A binder at this site has to cover nonpolar side chains while also satisfying the charged and polar groups beside them, which give up contact with water when buried. The target is UPF0102 protein GCM10007392_12140 from Saccharospirillum, and the surface in question combines a helix bearing leucine, tryptophan and glutamine with a neighbouring aspartate-rich loop and strand.

Target sequence: MVWRPTKGQAAETLAEQWCVQQGWSPITRNFRVKGGEIDLICLDDNTLVFIEVRQRRSERYGGAGASITAAKQRKLIIAAQQFLQGHREHASRPARFDVITLGRDDDLNWIKSAFTAG

Starting design, a helical minibinder of 65 residues: SREAIQRGLKYLFKRYMRIHEEVKEVERRIEADGGRSPADVRRAAALKAERRATVEAIRALVALL

This is the structural model for those sequences.
């Protein structure tokens, strides 16, 4: 049962439920810090997965690198670093950055390890 | 209630994933035969319409949270 109200984003809800169906454990949604945010954080077994959820229906073309701009990658990295600093129970886990997209035709796609931070 | 909305979302998500998988399967067949099966093309279109309707229903329920 969700402890706090879930923010109303259909793409994020689909992405979270997709993660649950893969056997991943959701940790938090919409984790925000100064300088960055992460849409969804899950555990895939022992691996911490930082997830960007994207809808392609309203974006103008302009993306760079895989499916995420360098500016967005930077924001994800900042937020991930802050998350790890505040959650010691996760600090030693392997981690990765994934993207889940909901395309123009409402198709859900998963891009594992969309970029690396090191 | 919030609990009722969450149960509705769970149902709609399962429906979404089932339809989404069927679309992928039919699209693979269409790709393999170069789009020569009118029945497969019609089935893909119908499934995509159902998928869109399911996402719209999810959007409506999420808006109530």

Structures and outcomes alike are computed, so each verdict comes from a prediction and not from an experiment. Every mutant is made from, and compared with, the baseline, meaning the best design up to that point. All changes are in the binder.

With p.Val55Asn, in the binder's second helix, predicted affinity decreases. Valine rests against target Asp106, whereas the asparagine mutant cannot be placed on the target with confidence. A polar amide may be costly to bury where a nonpolar side chain fits, and valine stays.

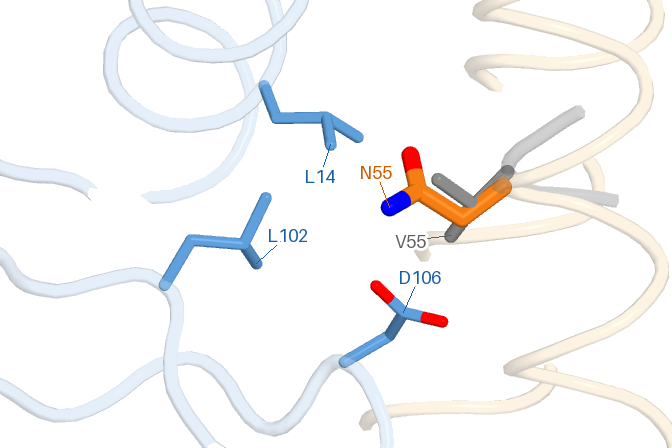
Binder change p.Val55Asn near target Leu14, Leu102 and Asp106, with the old side chain gray, the new one orange and target residues blue, as in all close-ups. The close-ups each come from a single predicted structure, whose polar contacts are dashed; only those that persist from model to model count as bonds in the text.

In the first helix, p.Tyr16Leu lowers predicted affinity. Tyrosine lies against target Leu14 and Leu108 and hydrogen-bonds to the backbone of target Asp106 and Leu108. With leucine, no reliable binding mode emerges. Its side chain cannot form hydrogen bonds, which suggests that nonpolar bulk alone is insufficient here.

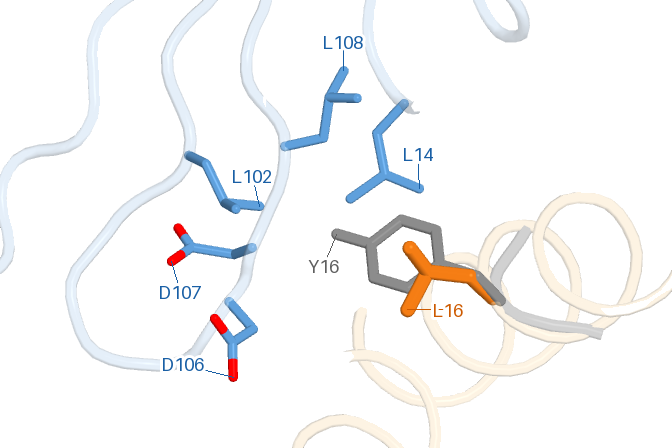
The p.Tyr16Leu mutant laid onto the earlier design's pose, with target Leu14, Leu102, Asp106, Asp107 and Leu108.

Predicted affinity decreases with p.Arg52Leu, in the second helix. The arginine only grazes target Asp105 and Asp106, yet the binder's placement becomes uncertain without it. Because charges attract over a distance, it may help beside these acidic residues despite making little direct contact.

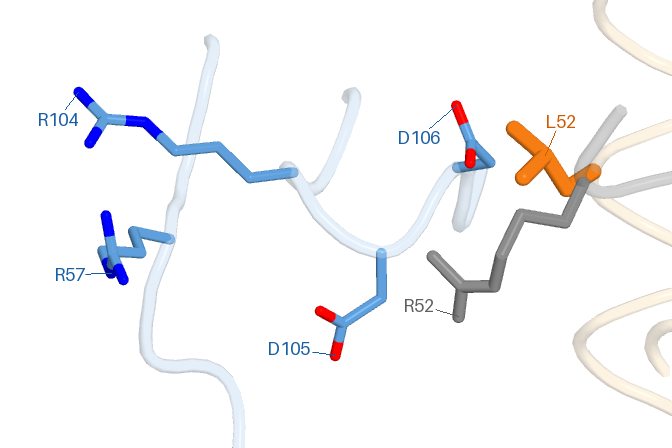
Binder change p.Arg52Leu, with target Arg57, Arg104, Asp105 and Asp106.

The first-helix change p.Gln6Asn leaves predicted affinity about the same. Neither glutamine nor the shorter asparagine keeps a consistent contact with the target, so the length of the amide seems unimportant in this pose. The baseline retains glutamine.

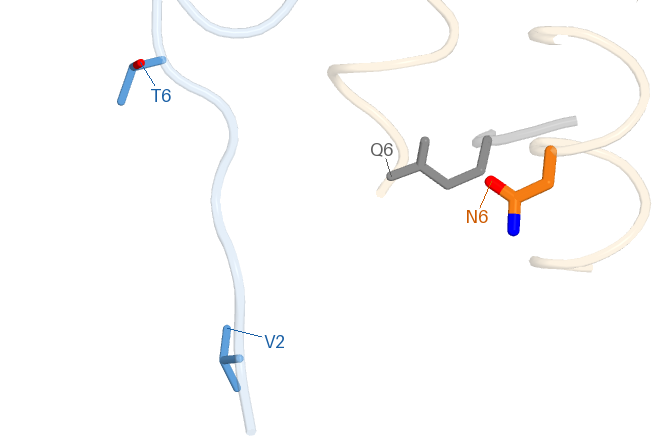
Binder change p.Gln6Asn, shown with target Val2 and Thr6.

For p.Arg51Asn, in the second helix, predicted affinity decreases. Arginine hydrogen-bonds to the backbone of target Asp105 and lies along target Asp106 and Asp107, while the mutant has no well-defined position on the target. Asparagine probably lacks the reach and charge to engage this acidic stretch.

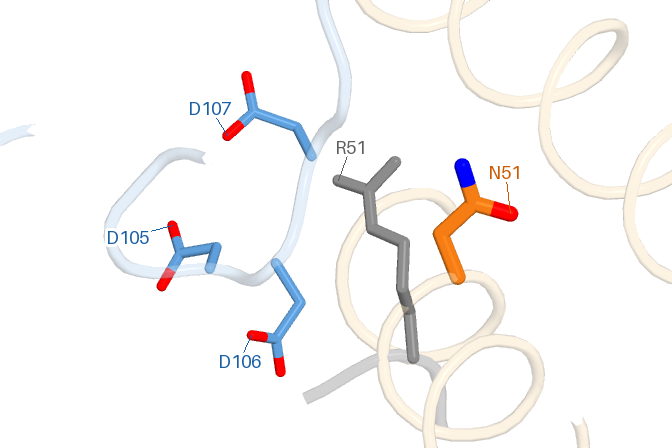
Binder change p.Arg51Asn beside target Asp105, Asp106 and Asp107.

At the same position, p.Arg51Met reduces predicted affinity. The arginine's contacts with target Asp105 to Asp107 again give way to an uncertain pose. Methionine preserves much of the length but has no charged, hydrogen-bonding tip, which points to a role for the guanidinium group.

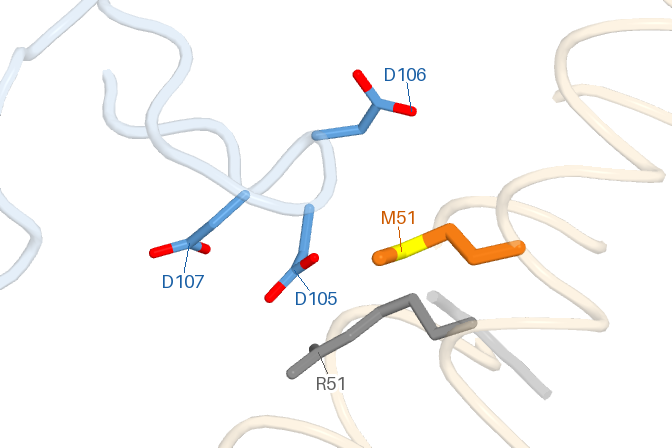
Binder change p.Arg51Met beside target Asp105, Asp106 and Asp107.

Near the end of the second helix, p.Val62Ser has little effect on predicted affinity. Valine contacts target Gln9, whereas serine only brushes target Thr13 in a shifted pose. Binder Phe13 gains contact with target Gln21 and binder Val55 with target Leu14, while binder Arg59 loses its hydrogen bond to target Gln55. These differences may offset one another, and the change is not kept.

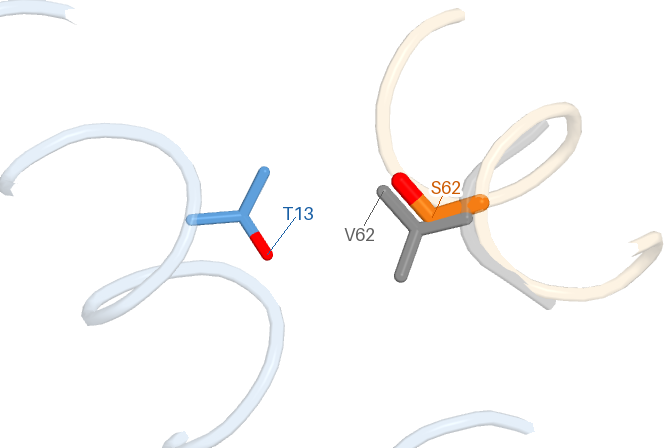
Binder change p.Val62Ser near target Thr13, with the old binder laid onto the new pose.

Predicted affinity is essentially unchanged by p.Glu56Ser, also in the second helix. Neither residue engages the target steadily, which probably explains why removing the charge matters so little. Glutamate remains in the baseline.

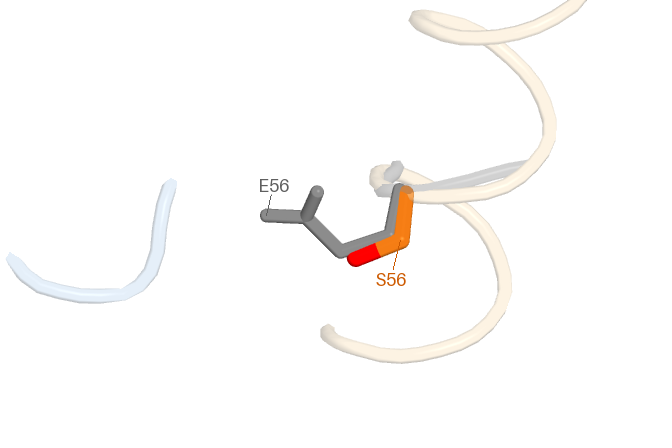
Binder change p.Glu56Ser, with the old binder laid onto the new pose and no target residue close enough to draw.

The mutant p.Tyr16Asn shows a decrease in predicted affinity. No dependable pose replaces the one in which tyrosine meets target Leu14 and Leu108 and bonds to the strand backbone. Asparagine can form hydrogen bonds, but it may be too short to make these, and it offers no ring for packing.

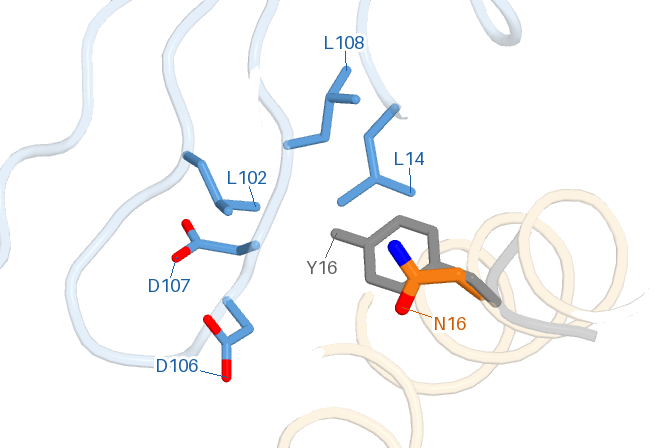
The p.Tyr16Asn mutant laid onto the earlier design's pose, with target Leu14, Leu102, Asp106, Asp107 and Leu108.

With p.Val55Met, predicted affinity increases, and this mutant becomes the baseline. Methionine keeps valine's contact with target Asp106 and also reaches target Leu14, so a longer, flexible nonpolar chain appears to bridge the target's strand and helix. The pose shifts, bringing binder Leu9 and Leu65 against target Gln17 and binder Phe13 against target Gln21. In exchange, binder Tyr16, Met17 and His20 lose their packing with target Leu14, Trp18 and Leu108, respectively.

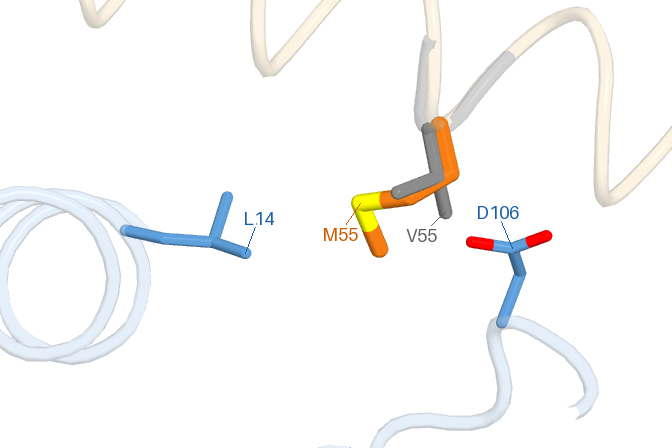
Binder change p.Val55Met near target Leu14 and Asp106, with the old binder laid onto the new pose.

Introducing p.Met17Pro into the first helix decreases predicted affinity. Methionine makes only glancing contact with target Trp18 and Gln22, and proline makes none that persists. Binder His20 loses its hydrogen bond to the backbone of target Leu108, and binder Arg51 loses both its backbone hydrogen bond and its salt bridge with target Asp105. Proline lacks the amide hydrogen that a helix needs, so distortion could explain these wider losses.

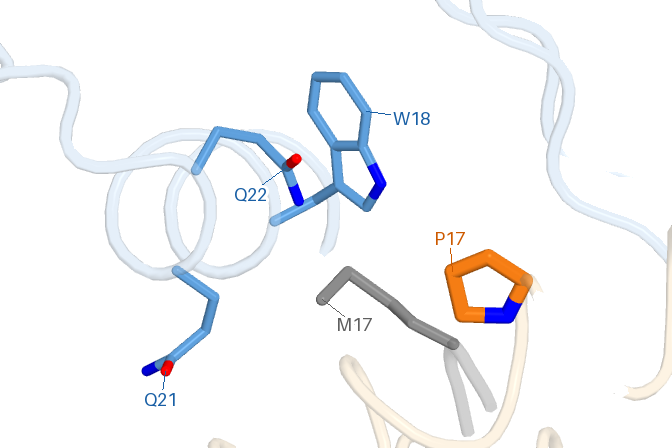
Binder change p.Met17Pro, with target Trp18, Gln21 and Gln22.

Predicted affinity falls with p.Gln6Glu. In the present baseline the glutamine lightly touches target Gln17, whereas glutamate has no lasting contact. Binder Leu9 also parts from target Gln17, and the salt bridge from binder Arg51 to target Asp105 disappears. Since neutral asparagine is tolerated in the earlier pose, the added negative charge may be responsible.

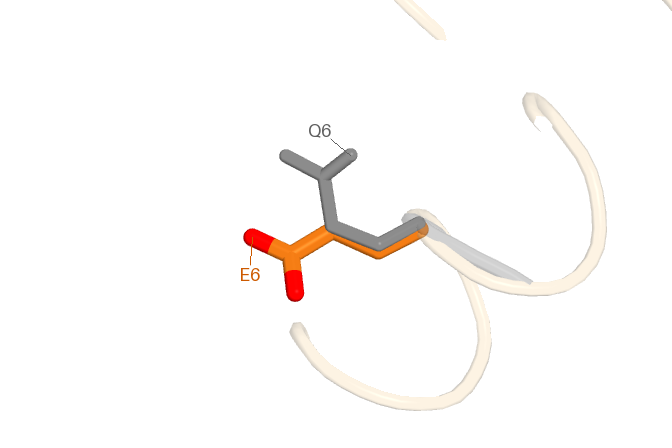
Binder change p.Gln6Glu, with the old binder laid onto the new pose and no target residue near enough to show.

In the second helix, p.Lys48Phe decreases predicted affinity. Lysine sits at the edge of contact with target Asp105, and phenylalanine finds no steady partner. Salt bridges are lost from binder Arg51 and Arg52 to target Asp105, and from binder Arg59 to target Asp106. The lysine may help hold this basic face of the helix toward the target's aspartates.

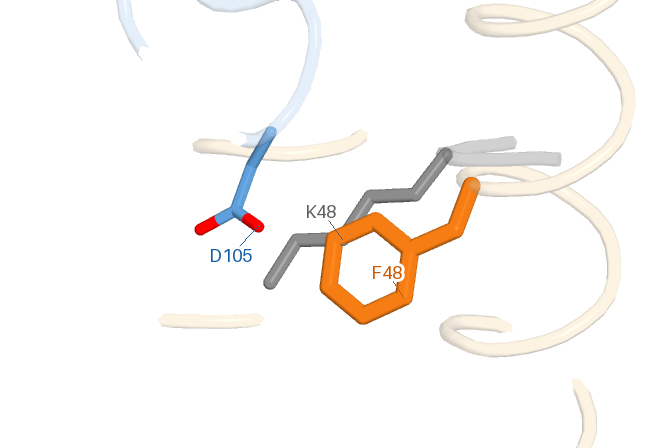
Binder change p.Lys48Phe beside target Asp105.

The change p.Arg51Lys brings a decrease in predicted affinity. Arginine forms a backbone hydrogen bond and a salt bridge with target Asp105 and lies against target Asp107; lysine instead forms a salt bridge with Asp107. Binder Tyr16 trades its bond to the backbone of target Asp106 for one to target Asp107, and binder Arg59 gains packing against Asp106. Binder His20 loses its contact with target Asp107 and its bond to the backbone of target Leu108. Charge alone apparently cannot replace arginine's longer reach and broad, flat tip.

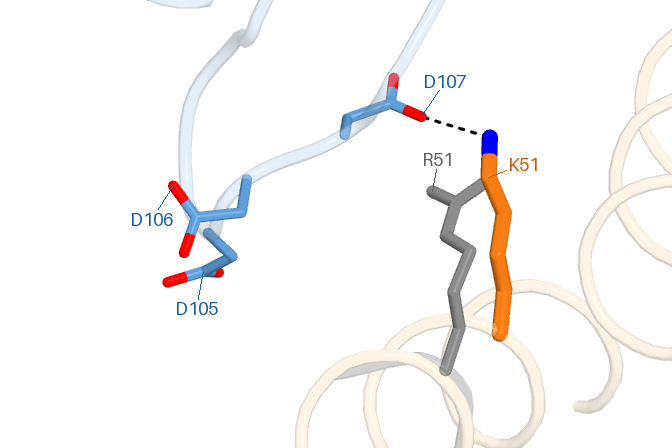
Binder change p.Arg51Lys beside target Asp105, Asp106 and Asp107.

For p.Tyr16His, predicted affinity increases greatly, and the change joins Met55 in the baseline. Histidine keeps the hydrogen bond to the backbone of target Leu108 and packs against target Asp107 instead of Leu108, while tyrosine's bond to the backbone of target Asp106 is not seen. Binder Gln6 gains a hydrogen bond to target Gln21, binder Leu9 moves from target Gln17 to Gln21, and binder Met17 meets target Leu108. Binder Phe13 loses contact with target Leu14, and binder His20 its bond to the Leu108 backbone. A smaller ring that still hydrogen-bonds may fit the strand better, although the contacts do not fully explain the size of the gain.

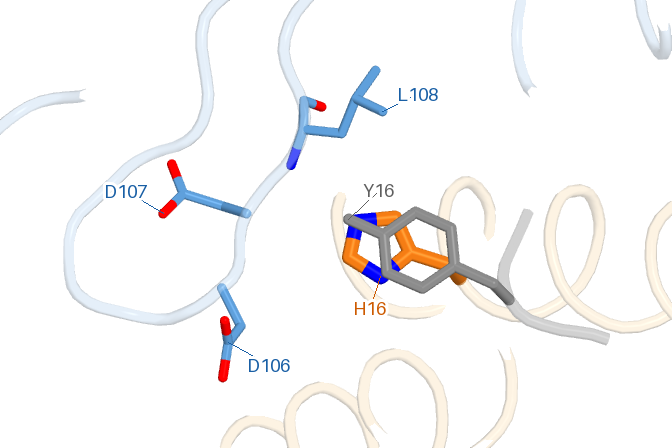
Binder change p.Tyr16His, with target Asp106, Asp107 and Leu108.

On this baseline, p.Arg51Asn decreases predicted affinity sharply. Arginine lies against target Asp107, which asparagine scarcely reaches. Binder His20 switches its hydrogen bond from target Asn109 to Asp107, binder Arg52 gains contact with target Asp105, and binder Met17 leaves target Leu108. The new contacts evidently do not compensate, again suggesting a need for a long, positive side chain here.

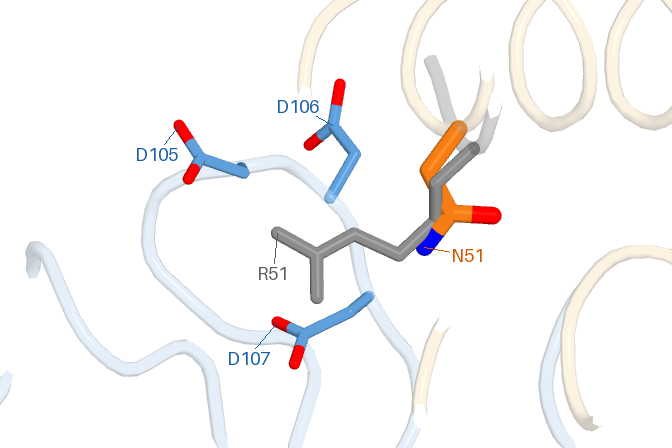
Binder change p.Arg51Asn, shown with target Asp105, Asp106 and Asp107.

Predicted affinity stays about level with p.Phe13Tyr, in the first helix. Both rings sit against target Gln17, Trp18 and Gln21, and tyrosine adds a hydrogen bond to the backbone of target Leu14. That bond may only repay the cost of removing the hydroxyl from water. Phenylalanine is retained.

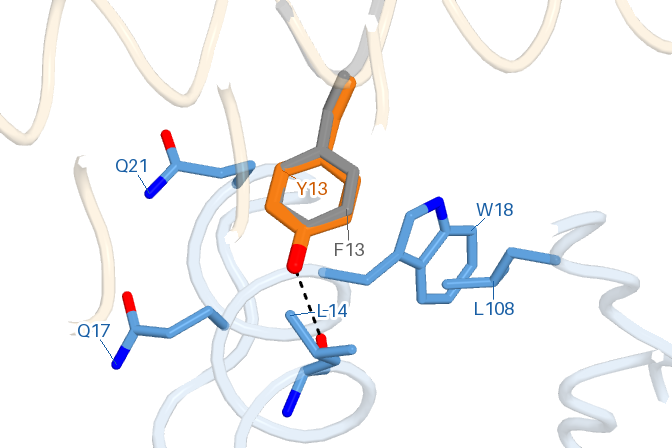
Binder change p.Phe13Tyr, with target Leu14, Gln17, Trp18, Gln21 and Leu108.

The change p.His16Asn causes a large decrease in predicted affinity. Histidine contacts target Asp107 and bonds to the backbone of target Leu108, whereas the mutant yields no trustworthy pose. Asparagine fares worse than both tyrosine and histidine here, suggesting that the position needs a ring's size and shape as well as a polar group.

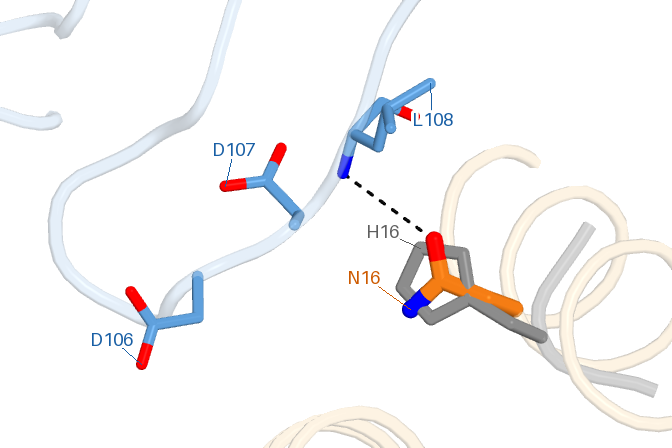
Binder change p.His16Asn, with target Asp106, Asp107 and Leu108.

One turn along the first helix, p.His20Asn increases predicted affinity and is kept. Histidine lies against target Asp107 and Asn109 and hydrogen-bonds to the latter. Asparagine instead bonds to the backbone of target Leu108, while binder Met17 loses contact with that leucine. The compact amide may meet the strand backbone with better geometry at this position, even though the same substitution is unfavorable at binder position 16.

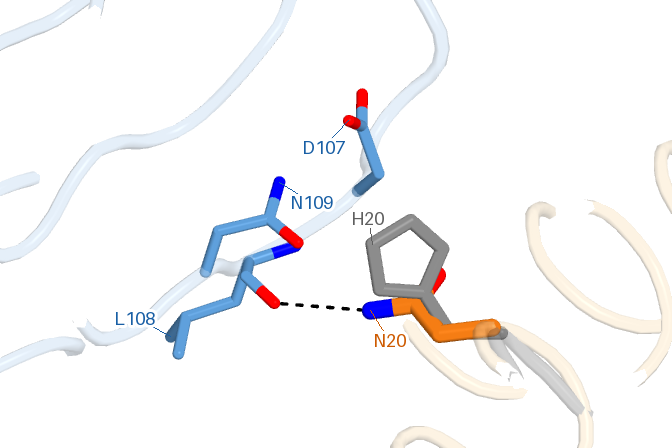
Binder change p.His20Asn, with target Asp107, Leu108 and Asn109.

The best design overall carries p.Tyr16His, p.His20Asn and p.Val55Met. Its predicted affinity is far higher than that of the starting design, and its interface is modelled with confidence.

Final sequence: SREAIQRGLKYLFKRHMRINEEVKEVERRIEADGGRSPADVRRAAALKAERRATMEAIRALVALL

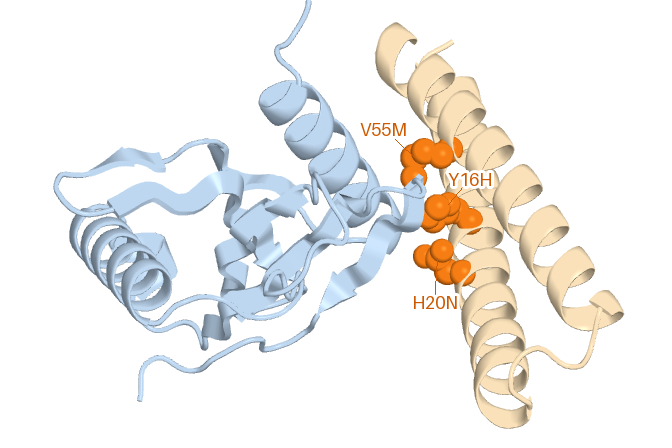
The whole final complex, with the target pale blue, the binder pale orange and the side chains that differ from the start as orange spheres.

The predictions favor a binder that hydrogen-bonds to the backbone of the target's strand while covering the adjacent helix. At binder position 16 they prefer a compact polar ring: in the final design, histidine bonds to the backbone of target Asp106 and Leu108. At binder position 20 they prefer a small amide that also reaches the Leu108 backbone, and nearby binder Lys24 bonds to target Asn109. Binder position 55 is best served by a long nonpolar chain spanning target Leu14 and Asp106. Binder position 13 lays an aromatic ring over target Leu14, Gln17, Trp18 and Gln21, with phenylalanine and tyrosine faring similarly. Around it, binder Gln6 and Leu9 meet target Gln21, and binder Val62 and Leu65 meet target Gln17.

Opposite the target's aspartates, the predictions favor a positive face, with arginine specifically at binder position 51, Lys48 and Arg52 retained beside it, and Arg59 in a salt bridge with target Asp106. They disfavor neutral replacements at binder positions 48, 51 and 52, leucine or asparagine at 16, asparagine at 55, glutamate at 6, and proline within the helix at 17.